The target is a DRTGG domain-containing protein from a Spirochaetaceae bacterium.

Target sequence: MTVEEIVKIVNGSIVTSTDISHNHAVSYGFASDLMSDVLTVTADQVLLITGLSNAQTVRTAMMSDIHVVLFGRNKKVTAEMRSLAEQNEIVLLSTAYSVFRAAGELYRAGLKPIF

Starting antibody Fv: VH: DVQLQESGPSLVKPSQTLSLTCSVTGDSVSKHLWSWIRKFPGNRLEYMGYVSRSGVQGYNPSLKSRISITRDTSKNQYYLDLNSVTTEDTATYYCANLVRGYWGQGTLVTVSA VL: DIVLTQSPATLSVTPGNSVSLSCRASQSIFDLLHWYQQKSHESPRLLIKAASIQASGIPSRFSGSGSGTDFTLSINSVETEDFGMYFCQQLFQLPLTFGGGTKLEIK

Computed backbone of the complex, before any changes:
Amino acid sequence: MTVEEIVKIVNGSIVTSTDISHNHAVSYGFASDLMSDVLTVTADQVLLITGLSNAQTVRTAMMSDIHVVLFGRNKKVTAEMRSLAEQNEIVLLSTAYSVFRAAGELYRAGLKPIF
Amino acid sequence: DVQLQESGPSLVKPSQTLSLTCSVTGDSVSKHLWSWIRKFPGNRLEYMGYVSRSGVQGYNPSLKSRISITRDTSKNQYYLDLNSVTTEDTATYYCANLVRGYWGQGTLVTVSA
Amino acid sequence: DIVLTQSPATLSVTPGNSVSLSCRASQSIFDLLHWYQQKSHESPRLLIKAASIQASGIPSRFSGSGSGTDFTLSINSVETEDFGMYFCQQLFQLPLTFGGGTKLEIK
């Protein structure tokens, strides 16, 4: 599933200027607001779906090698978050959908679960 | 199975550059964030820095002017350069992926005239 | 920097008894804390990730608990192979930092 497909499915937007490549395609989805759960994810090609919009989330994604993060409920993405994400080729996405709706729409569209 | 192995000199003279290599097998250097850690005499561990999945570096501020971490994805290796060493840089140096818990065996580097 | 304070510095125990090791953070790190074991002449071994999750292949006698600033590593029925150093490590912010360690030794 490409970043463009994700954005269409969740009626979202890309909030970083990182080039979108095949390295940003995802096969799995993981929805959590607990960054300790994110640290347990070792699968490749994981989309993180979260309501926790802060620099810590971007740092945790970077450490766990997650390259696409979707923020629910139009949470604000700060300049610090965008800068850190862009420096590390992480794409940040935003949607008005709740985490549950975004996860549900993506799951129905074929995004696979981790657990 | 993922294996990390440090290589480089065991003795470095003061004011010189300490250069170490981490060779990774069973996983790709290009896919993950990789770190360097050192353990001083007396069992104190210090995080030195990382090279990210995208090739961006982040360094401990205590080392920022002296440290360089680079990688070569074609050789599946990443590197530590520590400039202007003193005897206080004597330590066992580890390469690691801290999130996944992979550590090299460590290499003792002694800085001595 | 986030300071991790481990106590006690040394813990003497008779094999078969249970122990608890403490790690305290200078600010909340939520549960973003790992525990490591390091035996003499070995590399660190990940025991517990994210405060409470056993790493793969780790014996069930090792468990972790806590969140925020106060964390505990528990070892039920210590075995002779468990003697060595134990470190906590935070993954909340850069630079990542380690505790000063607890030495577990035979009584």

All structures and binding effects described here are computed rather than measured.

Round 1 tries L:L32K and L:A50N (H: and L: mark the binder's heavy and light chains, each numbered sequentially; target residues have no prefix). The pair is predicted to leave the binder far less able to bind the target. In the starting design, L:L32 in CDR-L1 rests against M35, S36 and L39, and L:A50 in CDR-L2 against S36. The variant cannot be placed reliably on the target. A charge on this largely hydrophobic helical patch is a plausible cause, though the asparagine may contribute.

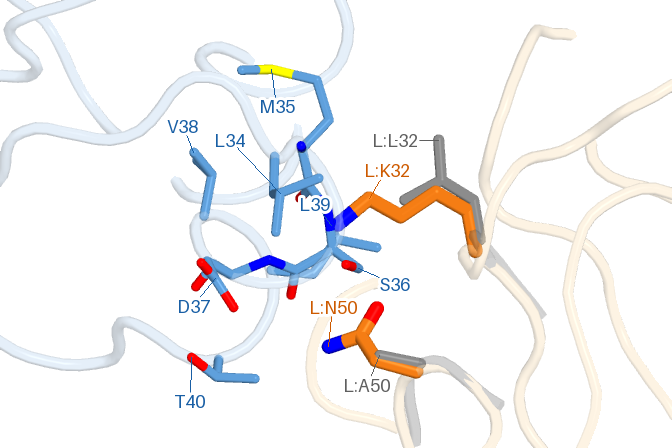
L:L32K and L:A50N laid onto the earlier pose near M35, S36 and L39, with old side chains gray, new ones orange and target residues blue. Only one of the repeated predictions is pictured each time, with dashes for its possible hydrogen bonds; the description keeps to bonds found in a majority of the models.

In round 2, with H:R100G, L:F30V and L:L94H in place, the binder is predicted to fall far short of the parent sequence, the best design so far. Glycine removes the salt bridge between H:R100 in CDR-H3 and D65, and no dependable complex emerges. L:F30 has no stable contact to lose and L:L94 only grazes M62, so the arginine is the likeliest loss.

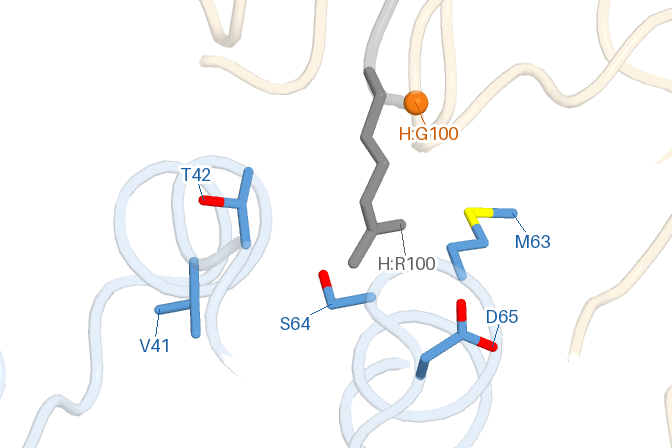
H:R100G beside target residues T42, S64 and D65.

Round 3 combines H:R100N, L:L91M and L:F92Y, and the modelled variant is seemingly a much weaker binder. Asparagine lacks the reach and charge that arginine offers D65. In the parent's CDR-L3, L:L91 lightly brushes L39 and M63, while L:F92 lies against Q56. With the variant's position uncertain, the three effects cannot be separated.

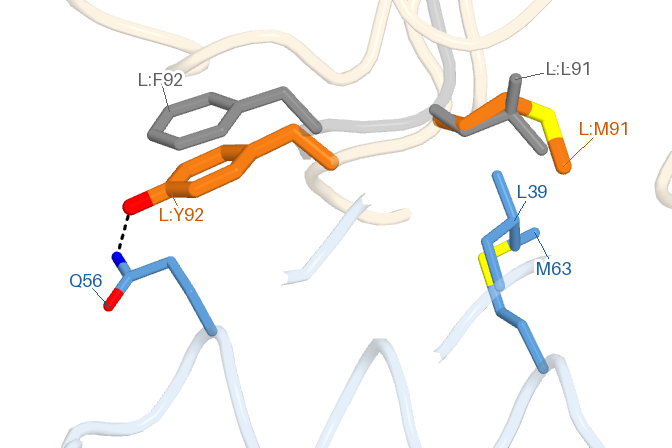
L:F92Y and L:L91M with target residues L39, Q56 and M63.

For round 4's H:S54K, H:R100E and L:A50T, we'd expect binding to be far weaker than the parent's. H:S54 in CDR-H2 normally hydrogen-bonds to the Q87 backbone and touches N88 and E89, while L:A50 meets S36. No convincing binding mode remains. Glutamate at H:100 would face D65 with a like charge, which probably adds repulsion to the loss of the salt bridge.

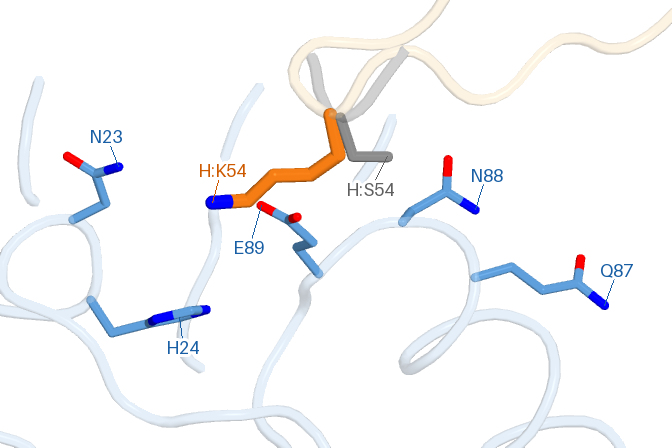
H:S54K laid onto the earlier pose near target residues Q87, N88 and E89.

Carrying L:Q93D in round 5, the binder forms a predicted interaction stronger than that of the parent sequence. The CDR-L3 glutamine has no lasting partner, whereas aspartate makes a salt bridge with R59. The backbone of neighbouring L:F92 also gains a hydrogen bond to R59. Engaging this basic helix residue likely explains the gain, and the mutation is carried forward.

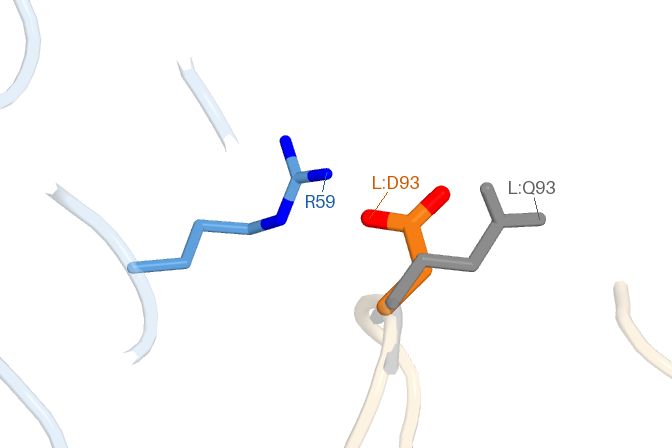
L:Q93D with target residue R59.

Round 6 brings H:R53S and L:L32M, which leave predicted affinity about unchanged. In CDR-H2, H:R53 gives up a salt bridge with D44 and contact with H67. The serine hydrogen-bonds to D65, but H:H32 and H:L33 lose their own bonds to that residue. Methionine keeps the leucine's contacts with M35, S36 and L39, though not Q56. Neither mutation is kept.

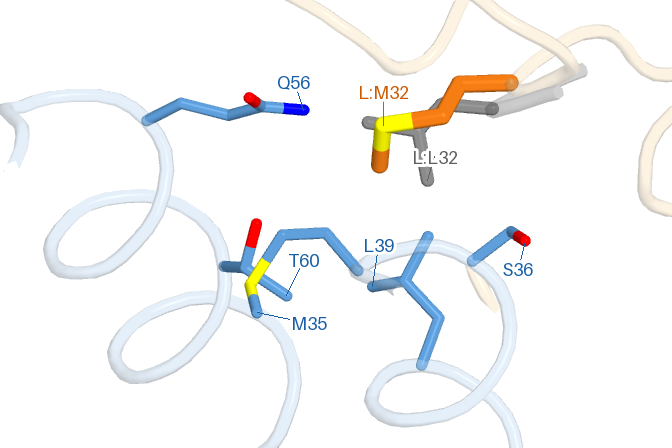
L:L32M among target residues M35, S36, L39 and Q56.

Round 7's variant, H:L33Y with L:L94M, is expected to be far less able to bind. In the parent, H:L33 in CDR-H1 leans on M62 and bonds to D65 through its backbone. The tyrosine holds no consistent contact, the binder shifts, and H:H32 and H:Y50 let go of D65 and M62 respectively. L:M94 does settle against M62, apparently without making up for these losses.

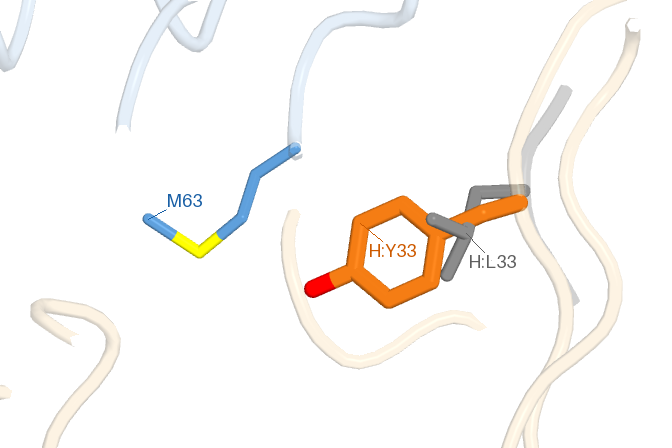
H:L33Y near target residue M63, with the old binder laid onto the new pose.

With H:V56S in place for round 8, the binder roughly matches the parent sequence in predicted binding. The CDR-H2 valine only skims Q87 and N88, and serine adds a hydrogen bond to N88. Such a bond may be worth little more than the bonds to water it replaces. The valine stays.

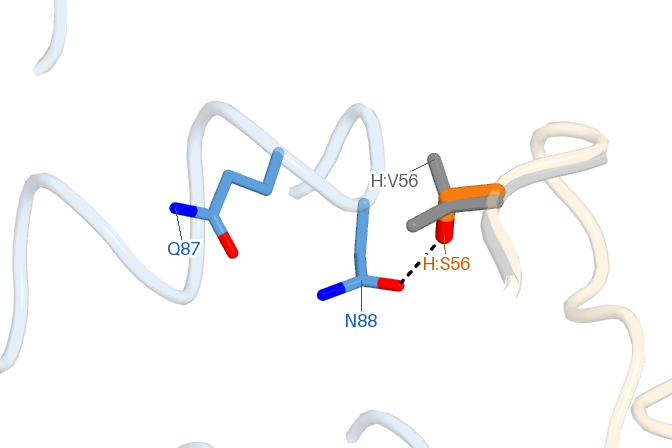
H:V56S beside target residues Q87 and N88.

Round 9 pairs H:L33Y with L:L91V and, modelled with the target, looks a much weaker binder. Tyrosine keeps the backbone bond to D65 but meets M63 instead of M62. L:V91 contacts L39, which H:V99 in CDR-H3 no longer does, and the D44 salt bridge passes from H:R53 to H:R100. The rearranged hydrophobic packing may fit less well, but neither mutation is tested alone.

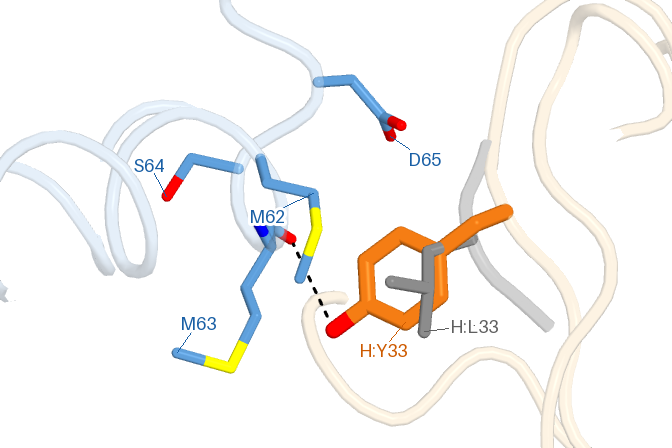
H:L33Y with target residues M62, M63 and D65.

For H:R100Y alone, in round 10, we'd expect binding far weaker than the parent's. The D65 salt bridge is no longer possible, and the model finds no trustworthy placement. This single mutation isolates the arginine's importance and suggests that a large polar side chain cannot stand in for its positive charge.

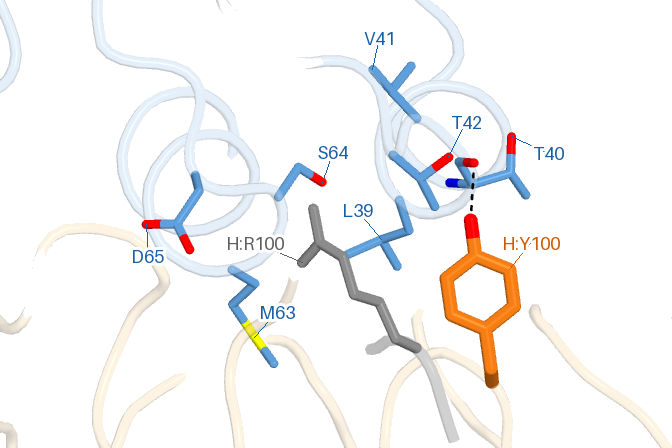
H:R100Y among target residues T42, M63 and D65.

Carrying H:S54T, H:R100Y and L:D93E in round 11, the binder forms a weaker predicted interaction than the parent sequence. Tyrosine lies against T42 in place of the arginine's link to D65, and L:E93 touches R59 without the aspartate's salt bridge. H:T54 keeps E89 but loses N88, while H:Y50 comes off M62 and H:V99 off L39. The contacts do not explain why the penalty is smaller than for H:R100Y alone.

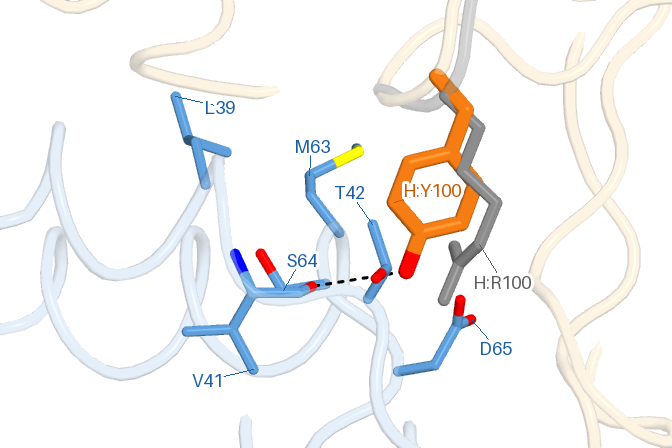
H:R100Y with target residues V41, T42 and D65.

Round 12 applies H:L33F, L:L32R and L:L91N, which sharply lower predicted affinity. The variant has no well-defined position on the target. Both light-chain leucines sit by L39 in the parent, so replacing them with charged and polar groups probably spoils a hydrophobic contact, echoing round 1. Any effect of the phenylalanine near M62 is obscured.

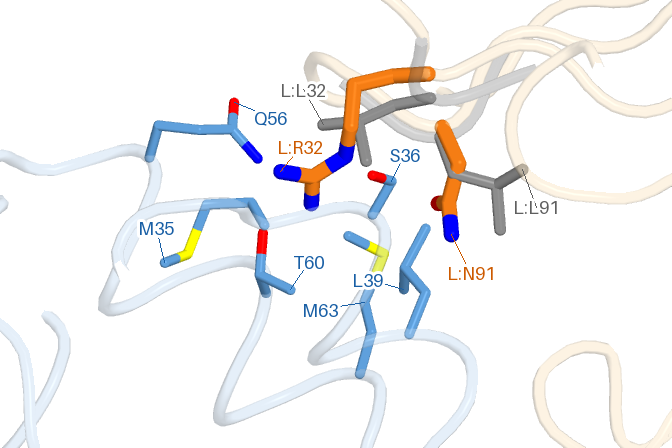
L:L32R and L:L91N laid onto the earlier pose near target residues M35, L39 and M63.

In round 13, H:Y50G, L:A50S and L:L91V are predicted to leave the binder much less able to bind. Glycine removes the CDR-H2 ring that covers M62, while the light-chain mutations alter side chains next to S36 and L39. No reliable complex results. Thinner packing across both helices is a reasonable reading, without singling out one mutation.

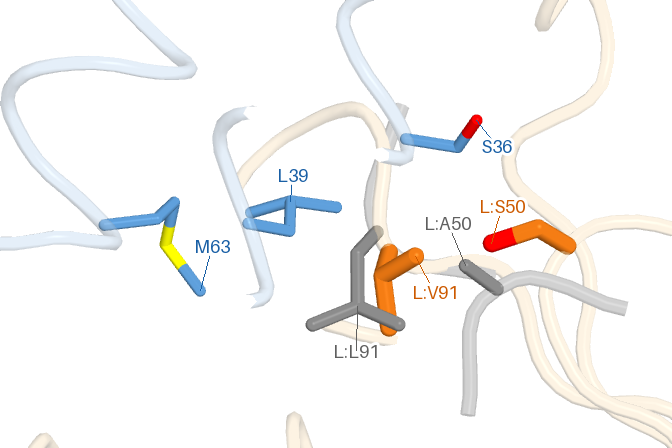
L:L91V and L:A50S with target residues S36, L39 and M63.

With H:H32R and L:L96F in place in round 14, the binder is predicted to outperform the parent sequence. In CDR-H1, arginine trades the histidine's hydrogen bond to D65 for a salt bridge with D44, taking over from H:R53 while still touching D65. In CDR-L3, phenylalanine presses on M63, which leucine hardly reaches. H:L33 also gains M63, and H:R100 gains T42. Both charge pairing and fuller packing may help, and both mutations join the parent.

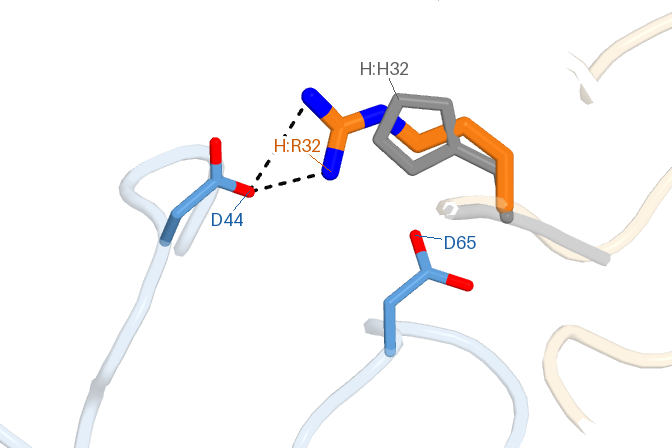
H:H32R with target residues D44 and D65.

Round 15 introduces H:V99Y, H:R100L and L:I53P, and the modelled variant appears to bind far more weakly. In the parent, H:V99 nestles against L39, M63 and S64, H:R100 bonds to D65 and the T42 backbone, and L:I53 in CDR-L2 meets T40. The variant cannot be positioned with confidence. Losing the arginine may be enough, though crowding by tyrosine or a loop distorted by proline could add to it.

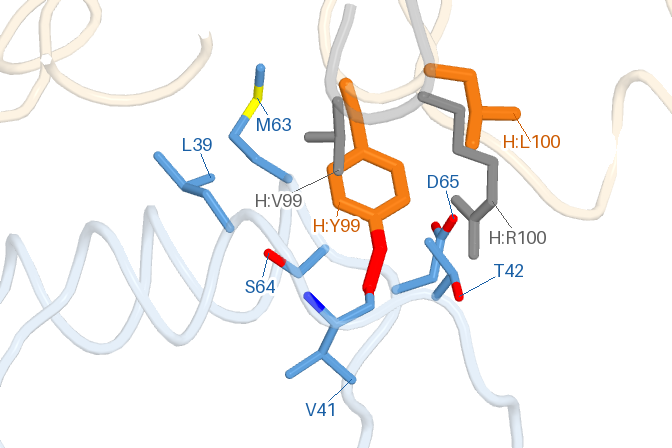
H:V99Y and H:R100L among target residues L39, T42, M63 and D65.

For round 16's H:L33F, H:S54A and L:L32M, we'd expect binding to be stronger than the parent's. Phenylalanine preserves contact with M62 and M63 and the backbone bond to D65, alanine stays against N88 and E89, and methionine adds S36 to M35 and L39. H:R32 gains a salt bridge with D65 and H:V56 closes on N88, although L:D31 loses its hydrogen bond to S36. All three are carried forward and share the credit. The result also points to the light-chain mutations as the trouble in round 12.

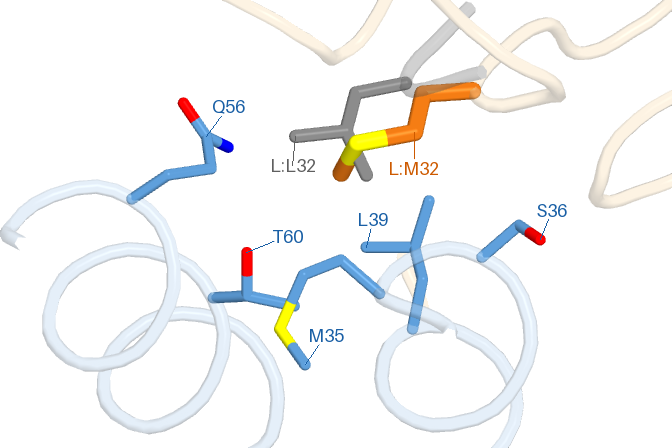
L:L32M beside target residues M35, S36 and L39.

Carrying L:I53E and L:D93S in round 17, the binder forms a predicted interaction about equal to that of the parent sequence. Glutamate meets T40 more fully than isoleucine, serine finds no regular partner, and H:R32 loses its bridge to D65. L:D93 is by now only in glancing contact with R59, which may be why it can be replaced at little apparent cost. The parent is unchanged.

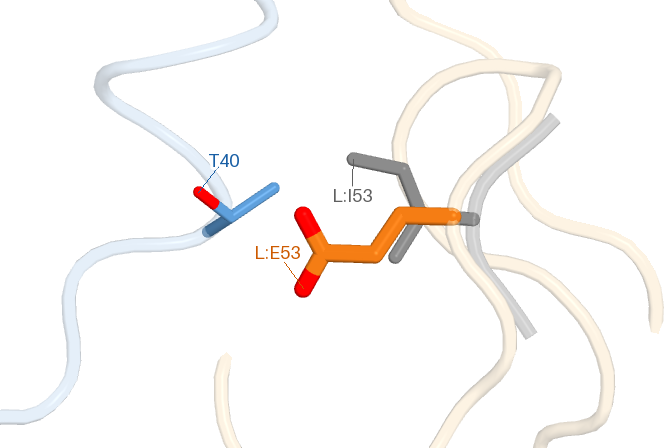
L:I53E with target residue T40.

Round 18 makes H:R53S, L:D31G and L:I53V, which raise predicted affinity. Valine sits against T40, where isoleucine makes only marginal contact. Serine gives up the arginine's hydrogen bond to H67 and just brushes H67 and D65, while glycine largely withdraws from S36. The contacts, mostly reduced, do not readily explain the gain. All three mutations are kept.

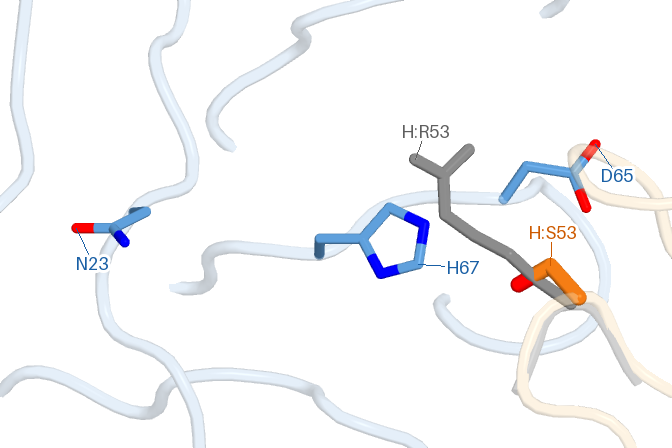
H:R53S near target residues N23, D65 and H67.

The round 18 design is the best overall, with a confidently modelled interface and predicted binding far better than at the start. It carries H:H32R, H:L33F, H:R53S, H:S54A, L:D31G, L:L32M, L:I53V, L:Q93D and L:L96F.

Final sequence: VH: DVQLQESGPSLVKPSQTLSLTCSVTGDSVSKRFWSWIRKFPGNRLEYMGYVSSAGVQGYNPSLKSRISITRDTSKNQYYLDLNSVTTEDTATYYCANLVRGYWGQGTLVTVSA VL: DIVLTQSPATLSVTPGNSVSLSCRASQSIFGMLHWYQQKSHESPRLLIKAASVQASGIPSRFSGSGSGTDFTLSINSVETEDFGMYFCQQLFDLPFTFGGGTKLEIK

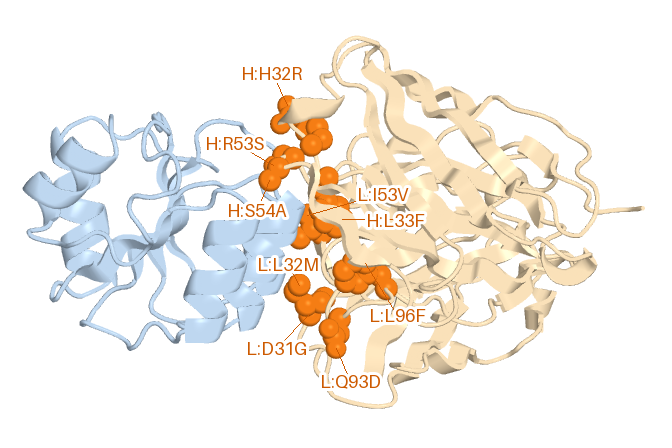
The whole final complex, with the target pale blue, the binder pale orange and side chains that differ from the start as orange spheres.

The predictions favor positive charge facing the target's acidic loop residues, D44 and D65. Arginine at H:100 has the clearest support: every variant that replaces it fares worse, including a single mutation. Arginine at H:32 reaches both aspartates, though its benefit is seen only together with L:L96F.

Beside those charges, the favored designs cover M35, L39, M62 and M63 with hydrophobic side chains: phenylalanine at H:33 and L:96, tyrosine at H:50, valine at H:99, leucine at L:91, and methionine or leucine at L:32. Small residues suit the surrounding positions H:53, H:54, L:31 and L:50, with valine at L:53 against T40 and serine at H:52 bonding to N88. Aspartate at L:93 helps when it pairs with R59, but seems less important once that contact fades.

Above all, the predictions argue against removing H:R100. On evidence from combined mutations only, they also disfavor positive charge at L:32, tyrosine at H:33, and the replacements tried at H:50, H:99, L:50 and L:91. An extra hydrogen bond, such as the one from serine at H:56, does not by itself promise better predicted binding.